The target is the bacterial aliphatic sulfonates import ATP-binding protein SsuB.

Target sequence: MSGARVRLEAVSIDLGGHTVLTDVSLDIPAGSFVAVVGPSGVGKTTLLRVLAGTVAALAGRIRIERPGDGSTPQIAFVFQEPRLLPWLRTWENVALDAPGASAAERRQRAEAALAAVHLPERVFTAWPRQLSGGMAQRVALARALVTEPDLLLLDEPFSAVDALTRLRLQDYLLELWERFGFTAMLVTHDVEEAVYLADRVVLLGGKPATVREQFAIELPRPRDRGDARLAALRARILAALDAQLTDQTALTHA

Starting minibinder: MKIEEIIKLIMKNMPPEMRKVFKKRYGIEIKDDEELKKQLYELLSKARNINMKIEKIYELVELL

Folding the sequences together gives this model.
Amino acid sequence: MSGARVRLEAVSIDLGGHTVLTDVSLDIPAGSFVAVVGPSGVGKTTLLRVLAGTVAALAGRIRIERPGDGSTPQIAFVFQEPRLLPWLRTWENVALDAPGASAAERRQRAEAALAAVHLPERVFTAWPRQLSGGMAQRVALARALVTEPDLLLLDEPFSAVDALTRLRLQDYLLELWERFGFTAMLVTHDVEEAVYLADRVVLLGGKPATVREQFAIELPRPRDRGDARLAALRARILAALDAQLTDQTALTHA
Amino acid sequence: MKIEEIIKLIMKNMPPEMRKVFKKRYGIEIKDDEELKKQLYELLSKARNINMKIEKIYELVELL
Repeated sequence: MSGARVRLEAVSIDLGGHTVLTDVSLDIPAGSFVAVVGPSGVGKTTLLRVLAGTVAALAGRIRIERPGDGSTPQIAFVFQEPRLLPWLRTWENVALDAPGASAAERRQRAEAALAAVHLPERVFTAWPRQLSGGMAQRVALARALVTEPDLLLLDEPFSAVDALTRLRLQDYLLELWERFGFTAMLVTHDVEEAVYLADRVVLLGGKPATVREQFAIELPRPRDRGDARLAALRARILAALDAQLTDQTALTHA
Repeated sequence: MKIEEIIKLIMKNMPPEMRKVFKKRYGIEIKDDEELKKQLYELLSKARNINMKIEKIYELVELL
């Protein structure tokens, strides 16, 4: 099953009386993996929130189209912090949005999702405070996946974990993406992460922000992090980030 | 899952300190579990999806 196709057509978004995003147009093919990069505070999280339906667009059109029967697409969100309720067990946190007619069925689905992110059974009943940061992020990922989403939105999902754990979580996310076929949009400040994971990297910039550039990542998977072609793509994207900051300053003084 | 079942799960083992957080955040004094259910229902029913529900509850958790 393919994921949802996502189209934004000239989308603008205001928050607190200020335009954060302006004239944003994107066409994200079903089942693809897109990364969004840009300066801190530029509007990356706002873009995810409008797709999640928690922020309304001021202008433009957003179409998120599920393949097949035309039903409403299932959209899941992974927060930067795991945001686990500390008084609920691991499986209970996942079960909050689990489908199922009975509590027993919802538990079974929650535990299956936890197994899918490679957590051992003894962790299912653990409290959030007993989890490493990497384990807590896998729980949050399982909570998102239990809904069987057509579109998975990830807001800097690996920024708070150590480097080795981050690499493992990236590989788990790719495994899940390949297995379940959802469309993924990941916001990150880590350009290396973006190039390793995505089919396309979208550069947001400006004030208010818009799409400045898009980079196709034409490397077959599995990708090797030591591949010189990844390093070259990272360098191009970093240069584009630096150039847009320099150009923005020059335009303001012109 | 129905909102009532989400609330039942959230309330299971909820620390008593959450009642004080409701008072700090909303000025609402929570005296018993029935009133807590009512306040959670009002809070979470305004959220259109699970992501909004998680955000609303976690804003209270951050005040613990």

Every structure here, and every gain, loss or tie in binding, was computed rather than measured.

## Round 1: N13G and M14V

With N13G and M14V, the binder was predicted to bind far less avidly than the starting design, which remained the reference. In this binder loop, N13 had only grazed target W87 and W127, and V14 packed against W87 as M14 had. Nearby, however, binder I10 lost its backbone hydrogen bond to W87 and P15 lost its packing there, while binder L9 traded contact with target E92 for a backbone hydrogen bond to W87. The loop probably shifted, though neither mutation could be blamed alone.

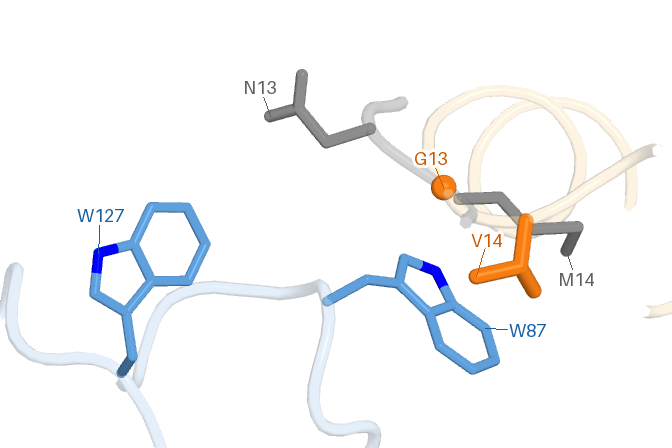
M14V and N13G beside target W87 and W127, with old side chains in gray, new ones in orange and target residues in blue. Here and below, any dashes link polar atoms that lie close in one sampled model; only those that persist from model to model count as bonds in the text.

## Round 2: V61E

With V61E, the modelled complex seemed more loosely bound than the reference. V61, in the binder's fourth helix, had rested against target P86 and W87, whereas glutamate kept only P86. A carboxylate was presumably a poor partner for these largely nonpolar rings, and valine stayed.

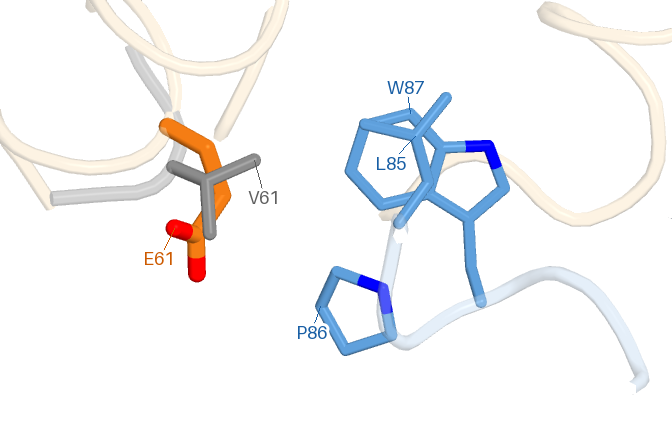
V61E near target L85, P86 and W87.

## Round 3: N13Y and N51G

For predicted binding, N13Y with N51G was very harmful, and the pair was dropped. Binder N13 had made only glancing contacts, while N51, in the fourth helix, had leaned on target F77. The variant could not be placed reliably on the target, so there were no new contacts to explain the loss.

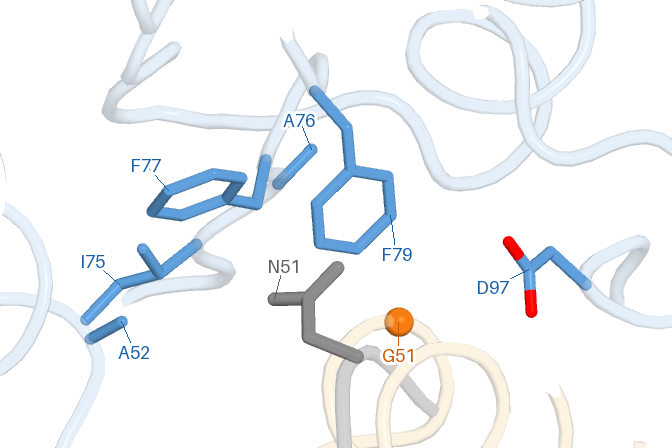
N51G among target A52, I75, A76, F77, F79 and D97.

## Round 4: N13F

With N13F alone, the binder was expected to grip the target far worse, so asparagine stayed. Again no dependable bound arrangement emerged. N13's faint contacts with target W87 and W127 hardly explained this, but asparagine can adopt unusual backbone angles and may have supported the loop's shape. The similar N13Y could therefore have been enough to spoil round 3.

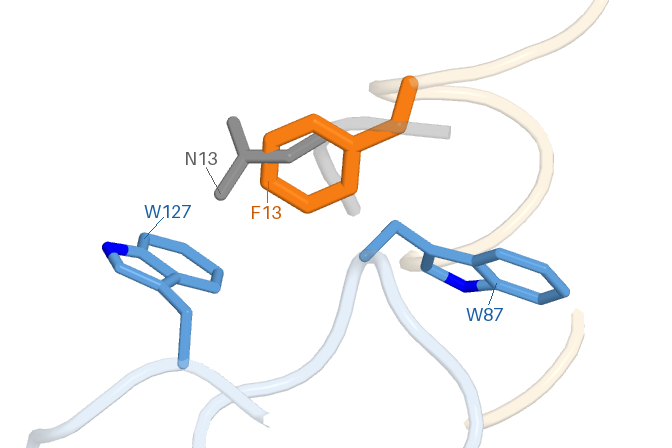
N13F beside target W87 and W127.

## Round 5: E55V

For the binder carrying E55V, the computed association was on par with the reference, which was retained. E55, in the fourth helix, had formed salt bridges with target R49 and R83 and packed against F79. Valine kept only the packing, suggesting that the bridges added little net benefit, perhaps because pairing charges means stripping water from them.

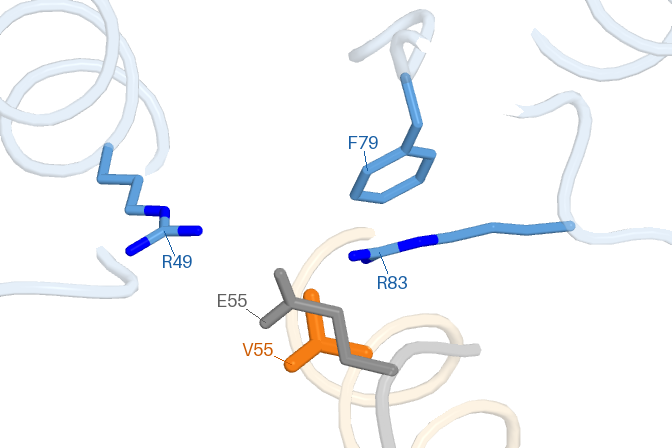
E55V with target R49, F79 and R83.

## Round 6: V61D

V61D greatly weakened predicted binding and was discarded. Where valine had sat against target P86 and W87, the aspartate variant gave no trustworthy placement. Together with V61E, this suggested that the patch disfavored negative charge, especially on a short side chain with little reach toward water.

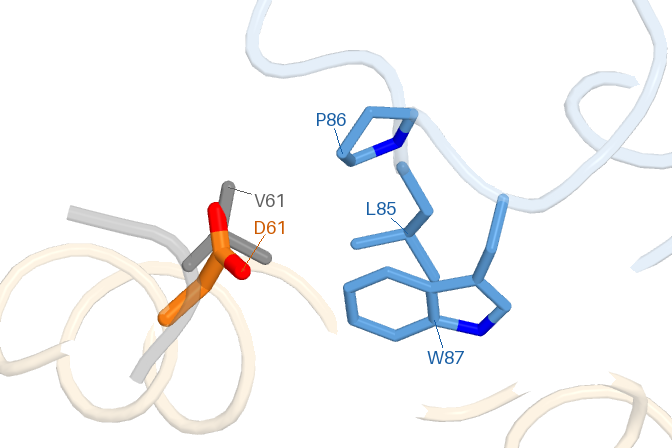
V61D near target L85, P86 and W87.

## Round 7: I10V and M14T

With I10V and M14T, the binder was expected to bind much less avidly, and neither was kept. I10, in the first helix, had packed against target L96 and made a backbone hydrogen bond to W87, which binder M14 also covered. Both mutations removed nonpolar bulk, a plausible cause, but the variant's position was too uncertain to confirm it.

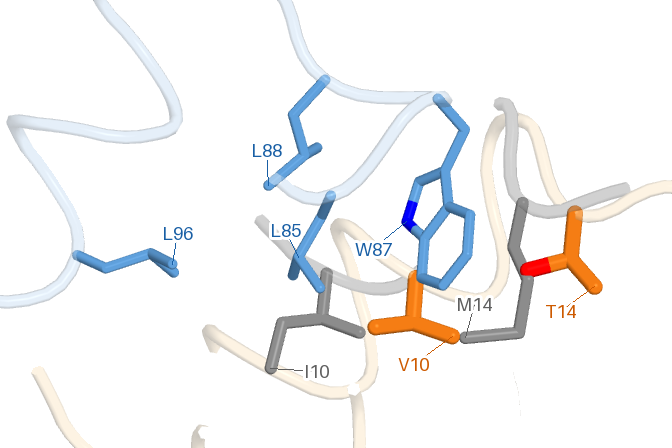
I10V and M14T with target L85, W87, L88 and L96.

## Round 8: K12R and P15V

With K12R and P15V, the modelled binder gripped the target far worse, leaving the reference unchanged. In the binder's loop, K12 had formed a salt bridge with target E92, and P15 had lain against target W87. No reliable complex was obtained. Arginine preserves the charge, so losing proline's rigidity was a tempting explanation, but the two were never tested separately.

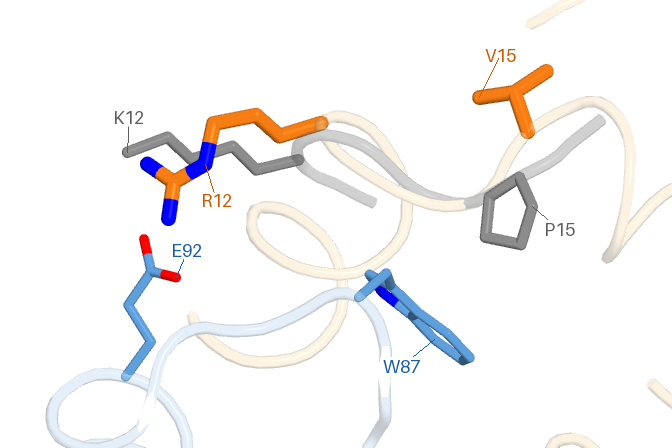
K12R and P15V, with the variant laid onto the earlier design's pose, near target W87 and E92.

## Round 9: I57R

For the binder carrying I57R, predicted association was strongly disfavored relative to the reference, so isoleucine stayed. I57, in the fourth helix, had packed against target L85 and W87. Arginine instead reached target L96 and formed a salt bridge with D97. Binder I50 lost target L96, while binder N51 and I54 picked up contacts. These gains apparently could not pay for putting a long, charged side chain at a hydrophobic position.

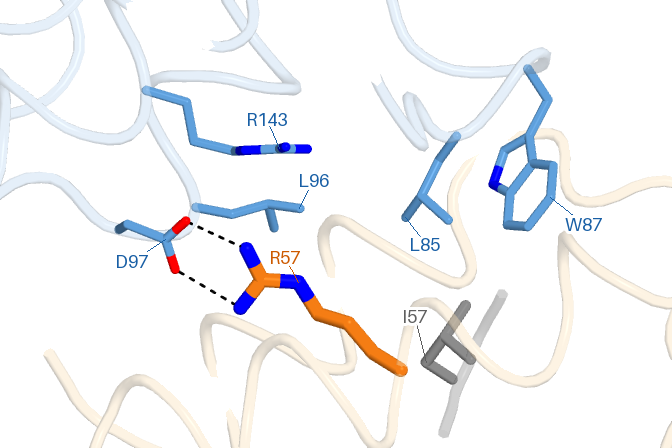
I57R among target L85, W87, L96, D97 and R143.

## Round 10: L9I

L9I had essentially no effect on computed binding and was not adopted. This first-helix position kept its contact with target L96 and exchanged E92 for L88, while binder E62 came near the like-charged target E81. Either aliphatic isomer seemed able to cover this surface.

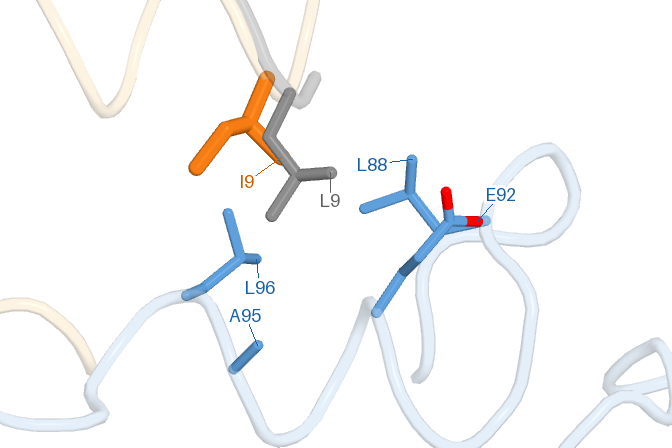
L9I with target L88, E92, A95 and L96.

## Round 11: Y58W

With Y58W, the binder was predicted to bind more avidly, and it became the new reference. Both aromatic residues packed against target R83 from the fourth helix, so no new partner explained the gain. The broader indole ring may have covered the arginine better or offered a stronger cation–π interaction.

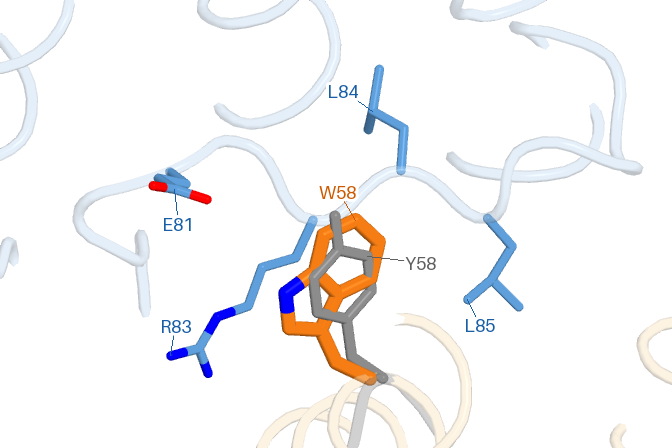
Y58W beside target E81, R83, L84 and L85.

## Round 12: R48K

With R48K, the modelled complex seemed about as tightly bound as the Y58W reference, which stood. Binder loop residue R48 had donated a hydrogen bond to the backbone of target G53, whereas lysine merely brushed it. That bond was probably worth little, as is common where water can substitute.

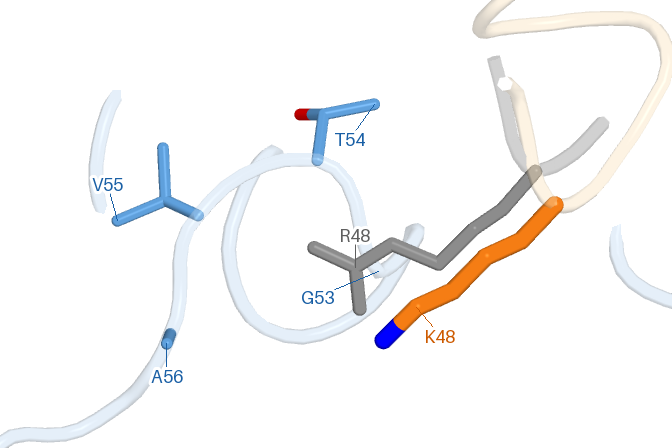
R48K near target G53, T54, V55 and A56.

## Round 13: K12Y

For predicted binding, K12Y was harmful, and lysine was kept. K12 had both packed against target E92 and formed a salt bridge with it. Tyrosine found no lasting partner, and binder L9 also lost contact with E92. Unlike the bridges from binder E55, this charge pair appeared to matter, possibly by holding the end of the first helix against the target.

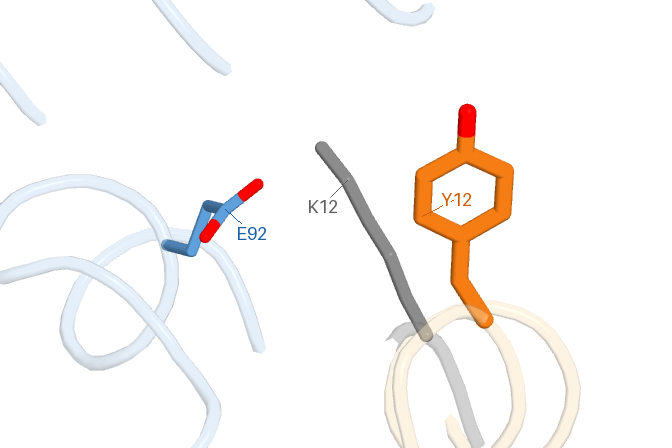
K12Y beside target E92.

## Round 14: M14W and I57A

With M14W and I57A, the binder was computed to grip the target far worse, and both were dropped. W14 touched target P86 as well as W87, while A57 kept L85 but lost W87. Binder M1 left target R106 for E92, A95 and L96, and binder L9 lost E92 and A95. Crowding in the loop, a cavity at position 57, or both could have been responsible.

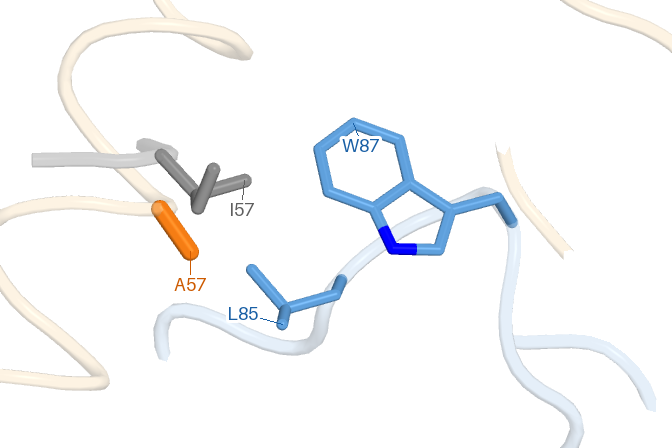
I57A with target L85 and W87.

## Round 15: I6Q and I50F

For the binder carrying I6Q and I50F, predicted association was favored over the reference, and both were carried forward with Y58W. In the first helix, I6 had scarcely reached target L96, whereas Q6 hydrogen-bonded to the L96 backbone and to D97. In the fourth helix, F50 kept isoleucine's packing against target L96 and D97 and added R143. Binder I54 gained target R83, while binder I57 lost target W87. The new hydrogen bonds and the aromatic ring against an arginine were both plausible contributors, but neither was isolated.

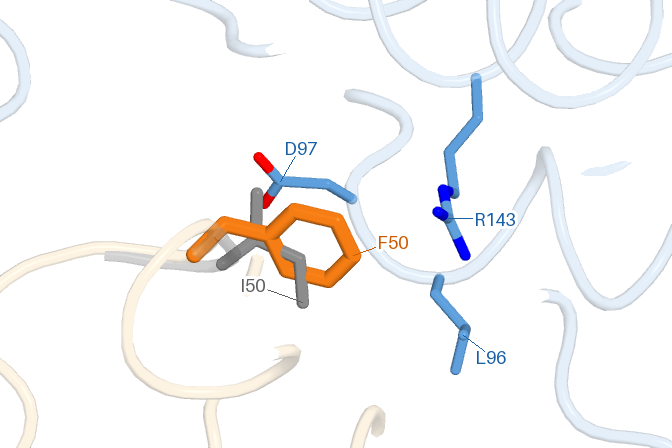
I50F with target L96, D97 and R143.

## Round 16: I10V and V61M

Together, I10V and V61M sharply weakened computed binding and were rejected. V10 kept the backbone hydrogen bond to target W87 but no longer reached L96, while M61 retained valine's partners, target P86 and W87. Binder N49 lost its hydrogen bond to target A52 and binder F50 lost target R143, although binder M52 and I54 gained packing. I10V had now appeared in two large losses, making it a suspect, but the longer methionine could also have displaced the fourth helix.

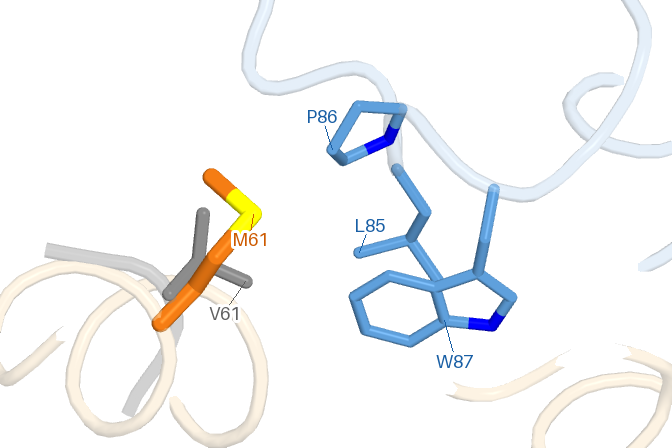
V61M near target L85, P86 and W87.

## Round 17: K2E and N51G

For the binder carrying K2E and N51G, modelled association was on par with the reference, so neither was adopted. Position 2, at the binder's N-terminus, had no persistent target contact either way. N51 had packed against target F77 and hydrogen-bonded to its backbone, while glycine only skimmed F77 and F79. Unless K2E compensated, those interactions were dispensable, which again pointed to N13Y in round 3.

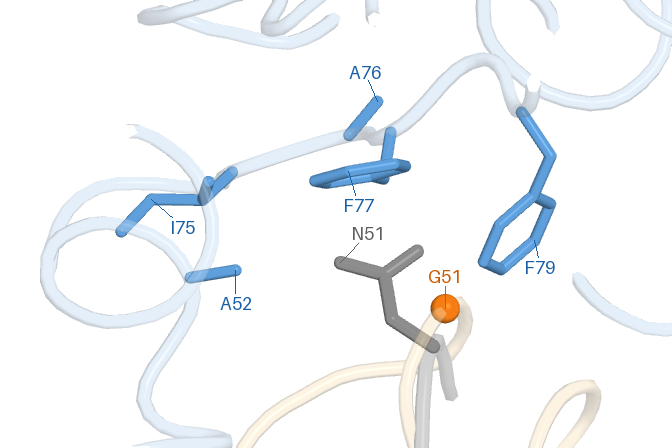
N51G among target A52, I75, A76, F77 and F79.

## The resulting design and what the target wants

The best design came from round 15. It carried I6Q, I50F and Y58W and was predicted to bind far better than the start, with a confidently modelled interface.

Final sequence: MKIEEQIKLIMKNMPPEMRKVFKKRYGIEIKDDEELKKQLYELLSKARNFNMKIEKIWELVELL

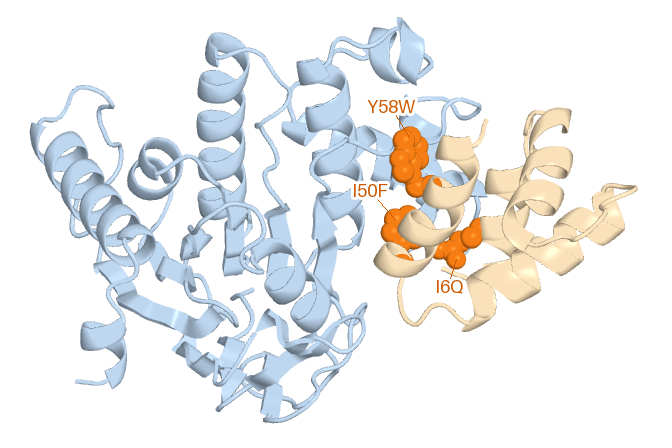
The whole final complex, with the target in pale blue, the binder in pale orange and the side chains changed by I6Q, I50F and Y58W as orange spheres.

The predictions favored well-fitted nonpolar cover for the target's L85–L88 loop and L96. On the binder, that meant leucine or isoleucine at 9, isoleucine at 57 and valine at 61. I10, M14 and P15 also looked worth preserving, although they were only changed in pairs. Around that core, the predictions favored tryptophan at 58 against target R83, lysine at 12 opposite target E92, and the combination of a hydrogen-bonding glutamine at 6 with an aromatic ring at 50 near target L96, D97 and R143.

The polar contacts of binder R48, E55 and probably N51 seemed negotiable. The changes to avoid, by these predictions, were acidic residues at 61, arginine at 57, giving up the charge at 12, and replacing N13, which appeared to matter despite hardly touching the target.